The target is a DUF4411 family protein, a member of a family named for a domain of unknown function; the chain modelled here may be only one domain of it.

Target sequence: MTALVSYSIDTSSIIHARRRAYPPDIFPSLWDRIEGLIQEHTLVATEEVLHELERQDDEIYRWASRQTEMFIPIDREIQPIVSGILLQHPNLIDVRRNRSGADPFVIALAIHRGSTVVTQEVPTNHPSRPHIPDVCAAVSIPCINILQLIREQGWSI

The site combines helical residues (Glu48, Gln79, Pro80, Val82, Ser83, Leu86, Leu87, Pro90 and Phe105) with loop residues (Ile74, Arg76, Ile93, Val95, Arg96 and Gly101). It is largely greasy, with a polar edge around Gln79 and Ser83, an acidic spot at Glu48 and basic residues near Val95.

The binder is a 65-residue minibinder.

Starting design: DSIEYRLIRLFVAVARLNHDEFASDEDFDRIERALEALKELAGDENRPLYDLVVRLFEERRRARQ

Predicted starting complex, target first:
């Protein structure tokens, strides 16, 4: 069976990839392949990621806005999943750090679609201060970083 | 849109409140008014999420002092 794995990516990973790890001026073919995954609906993000990009980075927001099929609305099927994450993992939105408010939505989208979360976050292994990978483990959702995504796709850069 | 979605948005707003170094009395008042408007509308099905948002809001308000 060809892997029909799809991916839900968080805000910080898009920023980190475009600004630090894989800038498009140095890695244009990688970004062509990423856009291919987006066009295939293999790589998606919650619409909340787009809202966070708008607040954090004008250039990346303009790029993201051109990916017309990338962003999934928070509909009535996804809303209860978000509520469950908030009730069971309220500290995922860390009030003492300037963390993304999109994190519960990223994970909820992955649960809804049966997909893998893509994040550059590392687990804390600390129940009082969970990161995305900690919650993904608790809800049995695979969680990988961008390098692992590249390996899963079999891409050479 | 839905009561559940409105509560989810308020949860995010409350969580961001302590991270906004310029959070004003008006910011707190807006959230408080939104929670009061939702108090009866939440119903039994949304009560746990409503109570969570209220608890977090009260913790943030108390921490301002």
């Amino acid at each position: 069976m060809t892997a029909l794995v799809s991916y839900s990516i968080d805000t910080s990973s898009i920023i980190h990839a475009r600004r630090r790890a894989y800038p498009p001026d140095i890695f244009p073919s990688l970004w062509d392949r990423i856009e291919g995954l987006i066009q295939e609906h293999t790589l998606v993000a919650t619409e909340e990621v787009l809202h966070e990009l708008e607040r954090q980075d004008d250039e990346i927001y303009r790029w993201a806005s051109r990916q017309t099929e990338m962003f999934i609305p928070i509909d009535r099927e996804i809303q209860p999943i978000v509520s469950g994450i908030l009730l069971q993992h309220p500290n995922l939105i860390d009030v003492r750090r300037n963390r993304s408010g999109a994190d519960p939505f990223v994970i909820a989208l992955a649960i809804h679609r049966g997909s893998t979360v893509v994040t550059q976050e590392v687990p804390t292994n600390h129940p009082s201060r969970p990161h995305i990978p900690d919650v993904c483990a608790a809800v049995s959702i695979p969680c990988i970083n961008i390098l692992q995504l590249i390996r899963e796709q079999g891409w050479s850069i | 849109d839905s009561i559940e979605y409105r509560l989810i948005r308020l949860f995010v707003a409350v969580a961001r409140l302590n991270h906004d170094e310029f959070a004003s009395d008006e910011d707190f008042d807006r959230i408080e008014r939104a929670l009061e408007a939702l108090k009866e509308l939440a119903g039994d099905e949304n009560r746990p999420l409503y109570d969570l948002v209220v608890r977090l809001f009260e913790e943030r308000r108390r921490a301002r002092q």

Its helix 1 lies along most of the site. Tyr5, Ile8, Phe11 and Val12 supply nonpolar or aromatic surface, Glu4 hydrogen-bonds to target Ser83, and Arg9 forms a salt bridge with target Glu48. Helix 3 adds Pro48, Leu49 and Leu52 against target Leu86 and Leu87.

Every structure and every effect described here is computed; no binding has been measured. Each mutant is compared with the baseline, the best design so far, and replaces it only when predicted to bind better.

## F11Y and H19Y

F11Y plus H19Y / the target: no effect, by prediction. Both positions are on helix 1. Phe11 rests on target Leu86 and Ile93; Tyr11 keeps those neighbours, adds Pro104 and Phe105, and hydrogen-bonds to the backbone of Gly101. His19 gives up its hydrogen bond to the backbone of Arg97, while Tyr19 bonds to Glu52 and touches Ser100. Gains and losses may offset each other, but the pair cannot say which edit contributes what.

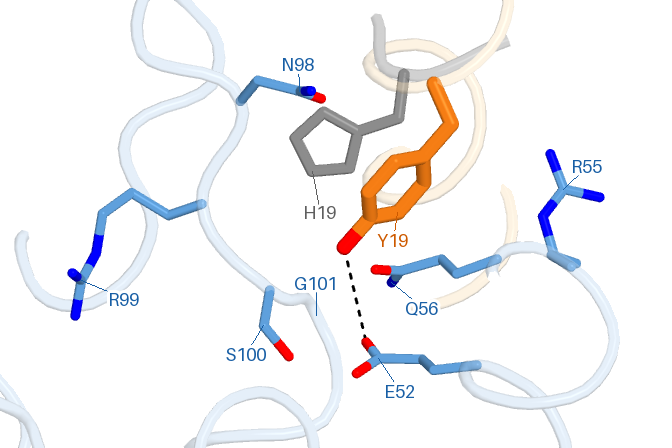
Close-up of H19Y, old side chain gray, new one orange and target residues blue, including Glu52, Asn98 and Ser100. Here and below, any dashes link polar atoms that lie close in one sampled model; the text counts only contacts that most of the models share.

## V12L and D20N

In silico, the affinity of the V12L, D20N mutant improves over the baseline, and both edits are carried forward. Val12, on helix 1, sits against target Phe105. Leu12 keeps that contact and also reaches Glu48, while Phe11 gains Gly101. The cost is the Arg9 salt bridge with Glu48 and the Leu49 contact with Leu86. Residue 20, in a loop, has no steady target contact before or after. The larger nonpolar side chain at 12 is a plausible source of the gain, though the edits are not separated.

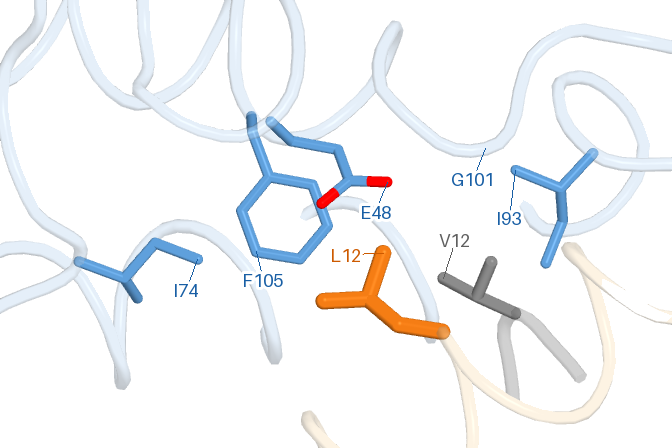
Close-up of V12L with target residues Glu48, Ile74, Ile93, Gly101 and Phe105.

## N18R and H19G

If we introduce N18R and H19G, what we should see, according to the model, is tighter binding; both edits join the baseline. They sit at the end of helix 1. Asn18 leaves Val95, and Arg18 only grazes Arg96; Gly19 makes just light contact with Val95 and Arg96. The more telling changes are elsewhere. The binder shifts, Arg9 regains its salt bridge with Glu48, Ile8 reaches Leu86 and Phe11 reaches Pro90. The benefit may therefore come from the shift, since the new side chains gain little themselves.

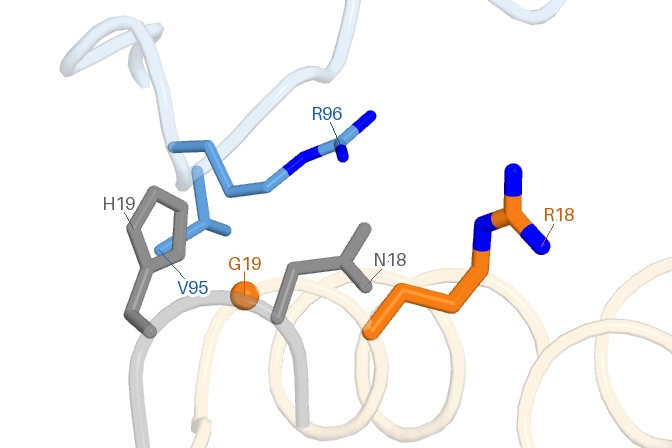
Close-up of N18R and H19G beside target Val95 and Arg96.

## Y5D and P48R

The Y5D, P48R mutant is set against the baseline, and its predicted binding to the target is found to be inferior. Tyr5, early in helix 1, lies on target Ile74 and Gln79. Asp5 keeps Gln79, now with a hydrogen bond, but loses Ile74. At the start of helix 3, Arg48 still touches Leu87 as Pro48 did. The pose also moves, and Ser2 loses its hydrogen bond to Gln79. A small charged group is a poor replacement for an aromatic ring beside Ile74, which may explain part of the loss; the share due to P48R is unknown.

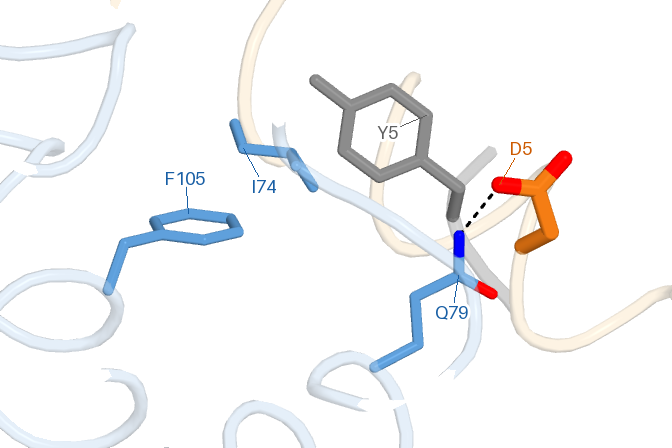
Close-up of Y5D with target residues Ile74, Gln79 and Phe105.

## E4V and A15V

The E4V, A15V mutant looks like a much worse binder than the baseline, as modelled. Glu4, near the start of helix 1, touches Gln79 and Pro80 and hydrogen-bonds to Ser83. Val4 keeps only Gln79. Farther along the helix, Ala15 rests on Ile93, whereas the bulkier Val15 makes only slight contact with Ile93 and Gly101. Valine cannot replace the side-chain hydrogen bond at 4, a likely part of the problem, but the two edits are not isolated.

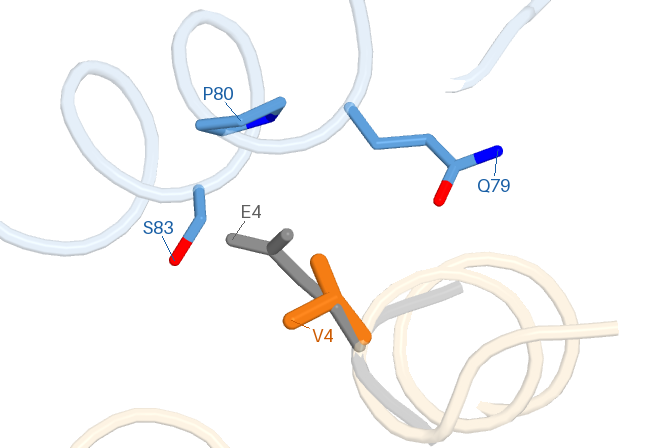
Close-up of E4V with target residues Gln79, Pro80 and Ser83.

## I8K and R9Y

I8K plus R9Y / the target: strongly unfavorable, by prediction. Ile8, in helix 1, is surrounded by Gln79, Val82, Leu86 and Phe105. Lys8 instead touches Ile93 and hydrogen-bonds to the backbones of Pro90 and Ile93, in a quite different pose. Arg9 bridges to Glu48, while Tyr9 finds no steady partner. The pair swaps a nonpolar side chain for a charged one in a greasy pocket and removes a charge that matched Glu48. Either could hurt, and the mutant does not tell them apart.

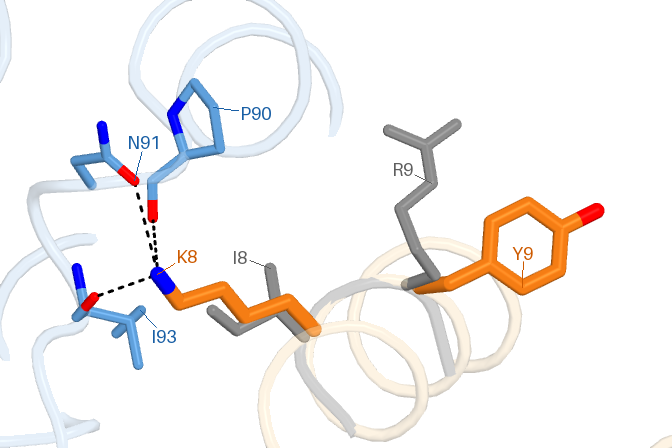
Close-up of I8K and R9Y with target residues Pro90, Asn91 and Ile93.

## F11L and R16W

In silico, the affinity of the F11L, R16W mutant declines relative to the baseline. Phe11, mid-helix 1, spans Leu86, Pro90 and Ile93; Leu11 holds only Leu86. Arg16, farther along, merely brushes Val95, and Trp16 makes a firmer contact there. Ile8 also loses Leu86. The smaller, non-aromatic side chain at 11 covers less of the target, which is a reasonable suspect, and the added contact at 16 does not make up for it.

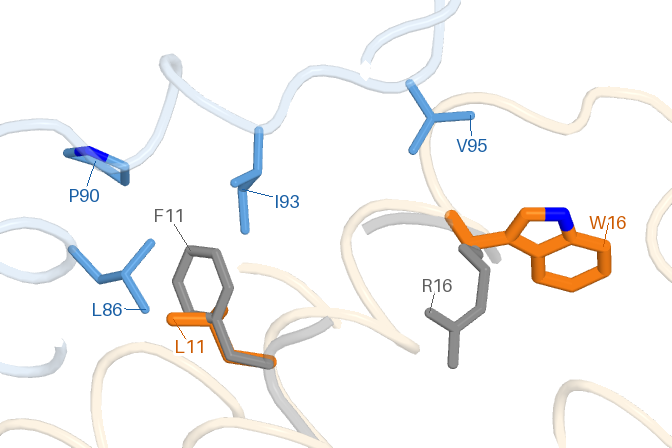
Close-up of F11L and R16W with target residues Leu86, Pro90, Ile93 and Val95.

## F11H and I31V

If we introduce F11H and I31V, what we will see, on the model's reckoning, is looser binding. His11 retains Leu86 and Ile93 but loses Pro90. Residue 31, on helix 2, has no steady target contact with either side chain. Histidine is aromatic but more polar than phenylalanine, so it probably suits this nonpolar surface less well. That points toward F11H, without excluding an indirect effect of I31V.

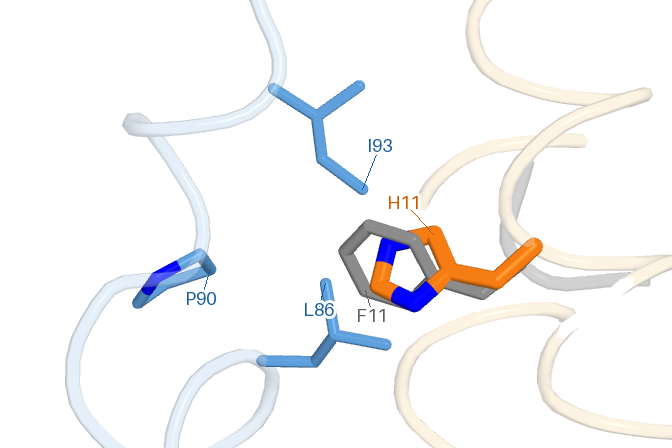
Close-up of F11H with target residues Leu86, Pro90 and Ile93.

## R18G and G19H

The R18G, G19H mutant is set against the baseline, and its binding is predicted to be inferior. At the end of helix 1, Gly18 makes a backbone hydrogen bond to Asn98, and His19 hydrogen-bonds to the backbones of Asn98 and Arg99. Yet the pose shifts: Ile8 loses Leu86, Phe11 loses Pro90 and Ala15 loses Ile93, while Phe11 gains Phe105 and Leu52 gains Leu86. The new polar contacts may not repay the nonpolar ones lost along the helix.

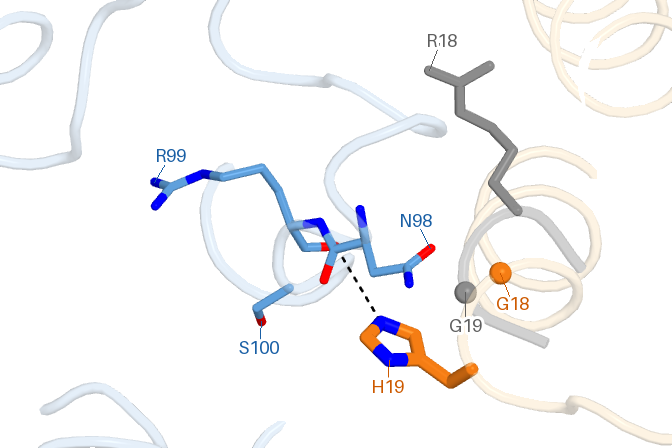
Close-up of R18G and G19H with target residues Asn98, Arg99 and Ser100.

## D27E

The D27E mutant looks like neither a better nor a worse binder than the baseline in the predictions. Asp27 sits on helix 2, away from the target, and Glu27 finds no steady contact either. The edit keeps the negative charge and adds a little length, so a flat result is unsurprising.

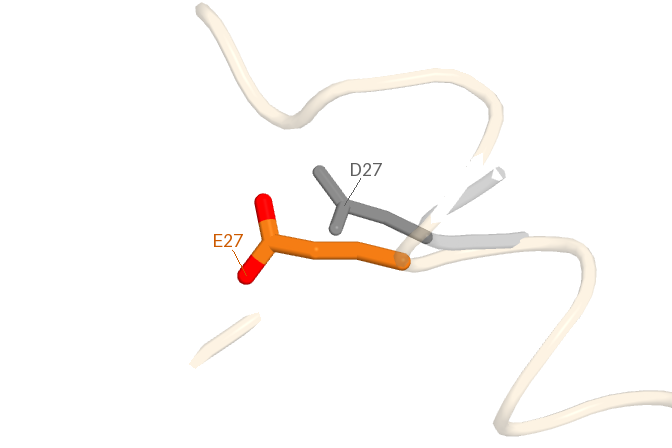
Close-up of D27E, where no target residue is close enough to be drawn.

## R16E

R16E / the target: favorable, by prediction, and the edit is carried forward. Residue 16, on helix 1, only grazes Val95 before and after, so the contacts do not account for the gain. Charge is one possibility: in the starting model Arg16 lies close to target Arg55, and a negative side chain would remove that like-charge pairing. No new salt bridge appears, so this remains tentative.

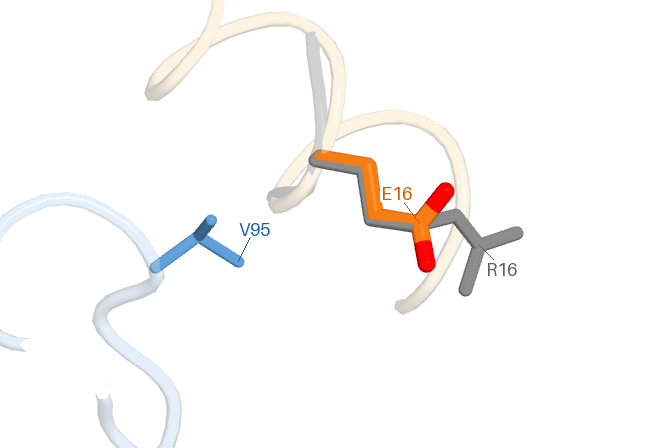
Close-up of R16E beside target Val95.

## Y5R and L49W

In silico, the affinity of the Y5R, L49W mutant declines far below that of the baseline. Tyr5 rests on Ile74 and Gln79; Leu49, on helix 3, lightly touches Ser83, Leu86 and Leu87. With both edits in place, the model does not settle on a trustworthy pose, so there are no new contacts to interpret. Losing the aromatic ring and adding a large one are both open suspects.

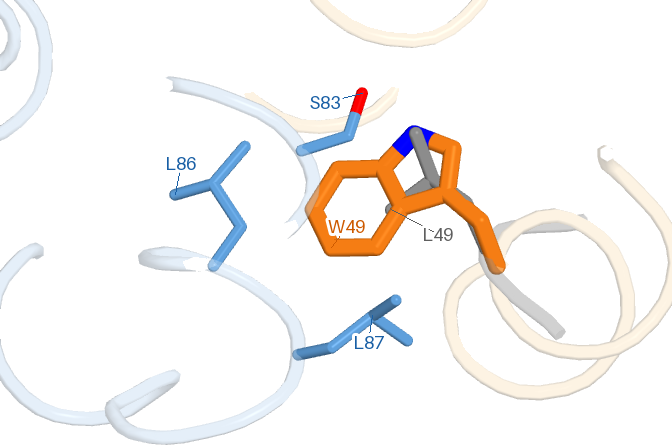
Close-up of L49W laid onto the earlier design's pose, with target residues Ser83, Leu86 and Leu87.

## S2K and E4D

If we introduce S2K and E4D, what we can expect is much looser binding. Ser2, in the loop before helix 1, hydrogen-bonds to Gln79; Lys2 loses that bond and hovers near Arg76, a residue of like charge. Asp4 keeps glutamate's charge but is shorter, and its hold on Gln79, Pro80 and Ser83 becomes faint. Reach at position 4 may matter, although S2K shares the blame.

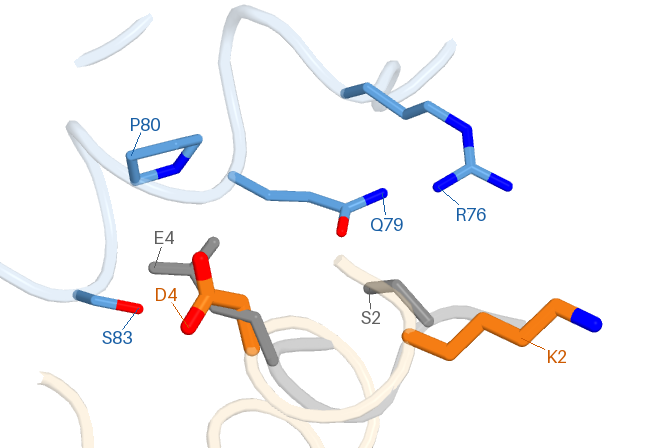
Close-up of S2K and E4D with target residues Arg76, Gln79, Pro80 and Ser83.

## Y5R

The Y5R mutant is set against the baseline, and its predicted binding is found to be far inferior. This is the earlier edit at position 5 without L49W, and it is enough for a large loss by itself. Again no reliable pose emerges, so the new contacts cannot be read. What goes missing is an aromatic side chain on Ile74 and Gln79, and a charged arginine is probably a poor substitute beside Ile74.

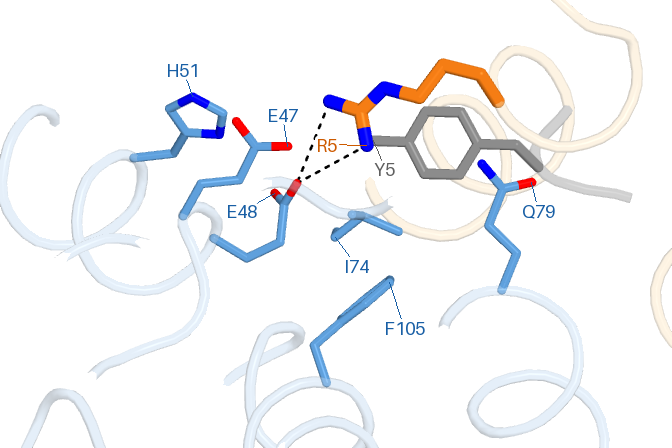
Close-up of Y5R with target residues including Glu47, Glu48, Ile74 and Gln79.

## A15L and R18K

The A15L, R18K mutant looks like a far worse binder than the baseline, as computed. Ala15 sits on Ile93; Leu15 moves to Gly101 instead. Arg18 lies near Arg96, while Lys18 touches Val95. Meanwhile Glu4 loses Pro80, Ile8 loses Leu86 and Phe11 loses Pro90. Since R18K preserves the charge, the added bulk at 15 is the likelier cause, but the edits are not tested apart.

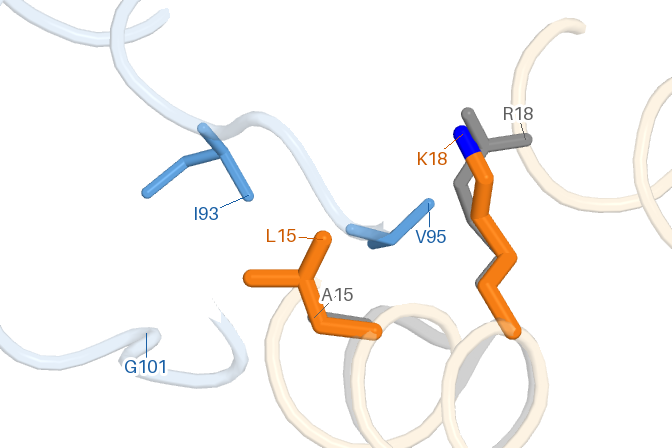
Close-up of A15L and R18K with target residues Ile93, Val95 and Gly101.

## E4Q

E4Q / the target: no effect, by prediction. Gln4 stays against Gln79, Pro80 and Ser83, although the hydrogen bond to Ser83 is no longer seen. Glutamine matches glutamate in size and remains polar without the charge, which suggests that a negative charge is not essential here.

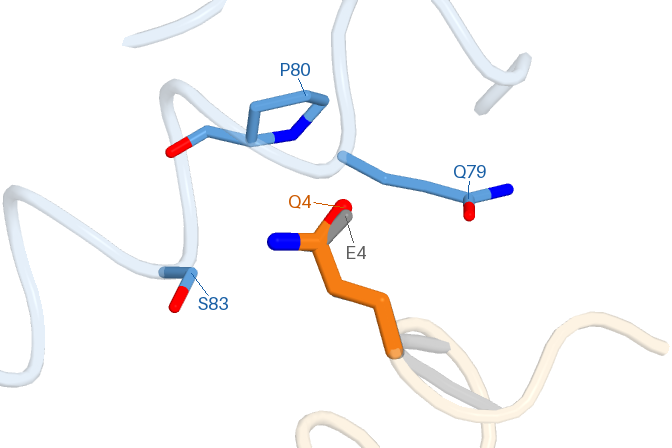
Close-up of E4Q with target residues Gln79, Pro80 and Ser83.

## Y5Q and F11L

In silico, the affinity of the Y5Q, F11L mutant falls far below that of the baseline. Tyr5 loses its ring to a polar glutamine, and Phe11, which spans Leu86, Pro90 and Ile93, becomes a smaller leucine. The model offers no dependable pose, so the new contacts are unknown. Both edits remove aromatic surface from helix 1, a plausible common cause, but their shares cannot be divided.

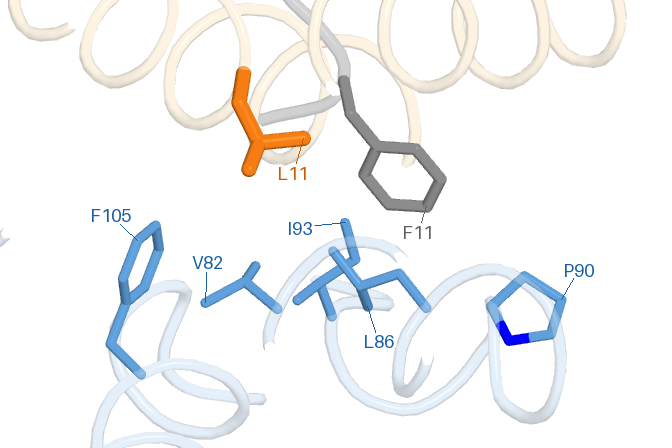
Close-up of F11L with target residues Val82, Leu86, Pro90, Ile93 and Phe105.

## E4Q and L52N

If we introduce E4Q and L52N, what we will see, the model suggests, is much looser binding. Gln4 again holds Gln79, Pro80 and Ser83. On helix 3, Leu52 rests on Leu87, whereas Asn52 only skims Leu86 and Pro90. Because E4Q alone is predicted to be neutral, L52N is the probable culprit: a polar side chain suits this leucine-rich patch poorly.

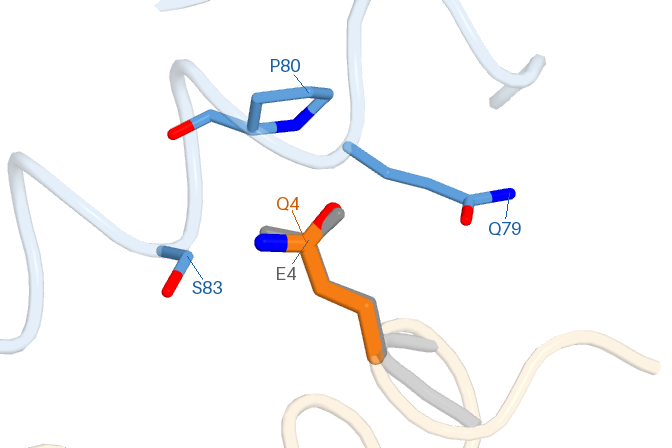
Close-up of E4Q with target residues Gln79, Pro80 and Ser83.

## E4R

The E4R mutant is set against the baseline, and its binding is predicted to be inferior. Arg4 still touches Gln79 and Pro80 but loses Ser83 and the hydrogen bond there. Neutral glutamine is tolerated at this position, so the trouble may lie in arginine's positive charge or greater size rather than in the loss of negative charge.

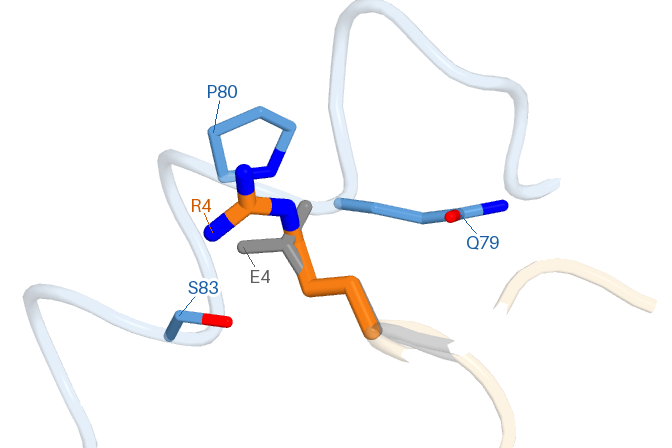
Close-up of E4R with target residues Gln79, Pro80 and Ser83.

## The best design and what the target wants

The best design is the baseline left by R16E. It carries V12L, R16E, N18R, H19G and D20N, and is predicted to bind far better than the starting design.

Final design: DSIEYRLIRLFLAVAELRGNEFASDEDFDRIERALEALKELAGDENRPLYDLVVRLFEERRRARQ

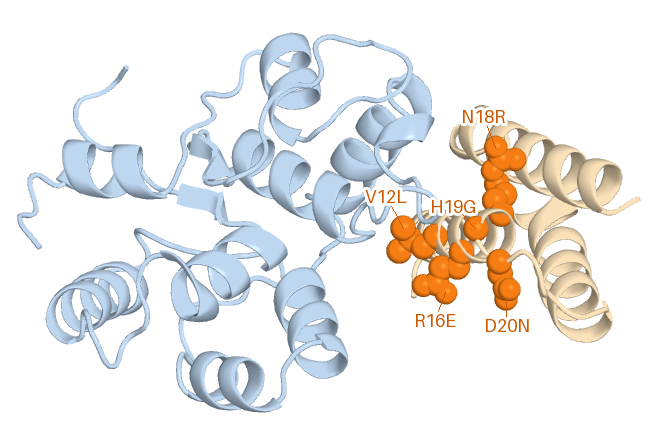
The whole final complex, target pale blue and binder pale orange, with side chains that differ from the start shown as orange spheres.

The predictions favor a binder whose helix 1 presents a mostly nonpolar face with a few well-placed polar groups. Position 5 wants tyrosine, resting on target Ile74 and Gln79: arginine alone is very damaging, and mutants with aspartate or glutamine also lose. Position 11 wants a large aromatic side chain over Leu86, Pro90 and Ile93. Tyrosine is tolerated in a paired mutant, while those with leucine or histidine fall behind. Leucine at 12 looks helpful against Phe105, though it arrives with D20N.

Position 4 needs a polar side chain long enough to reach Gln79, Pro80 and Ser83. Glutamate and glutamine are predicted to be equivalent, and arginine is worse; valine and aspartate appear only in losing pairs. Keeping isoleucine at 8 and arginine at 9, opposite Glu48, is prudent, although their replacements are tested only together. Alanine at 15 also seems best left small, since both mutants with a bulkier residue there lose, each alongside another edit.

Near the basic end of the site, glutamate at 16 is favored over arginine. Arginine at 18 with glycine at 19 is favored as a pair, but neither is isolated, and the nearness of Arg18 to Arg96 means charge does not explain the benefit. On helix 3, leucine at 52 should stay nonpolar against Leu87; the evidence at 48 and 49 is too entangled with changes at Tyr5 to support a rule.

Above all, the predictions advise against putting charged or polar side chains where the target offers a greasy surface, and against trading contacts along helix 1 for new ones at its end.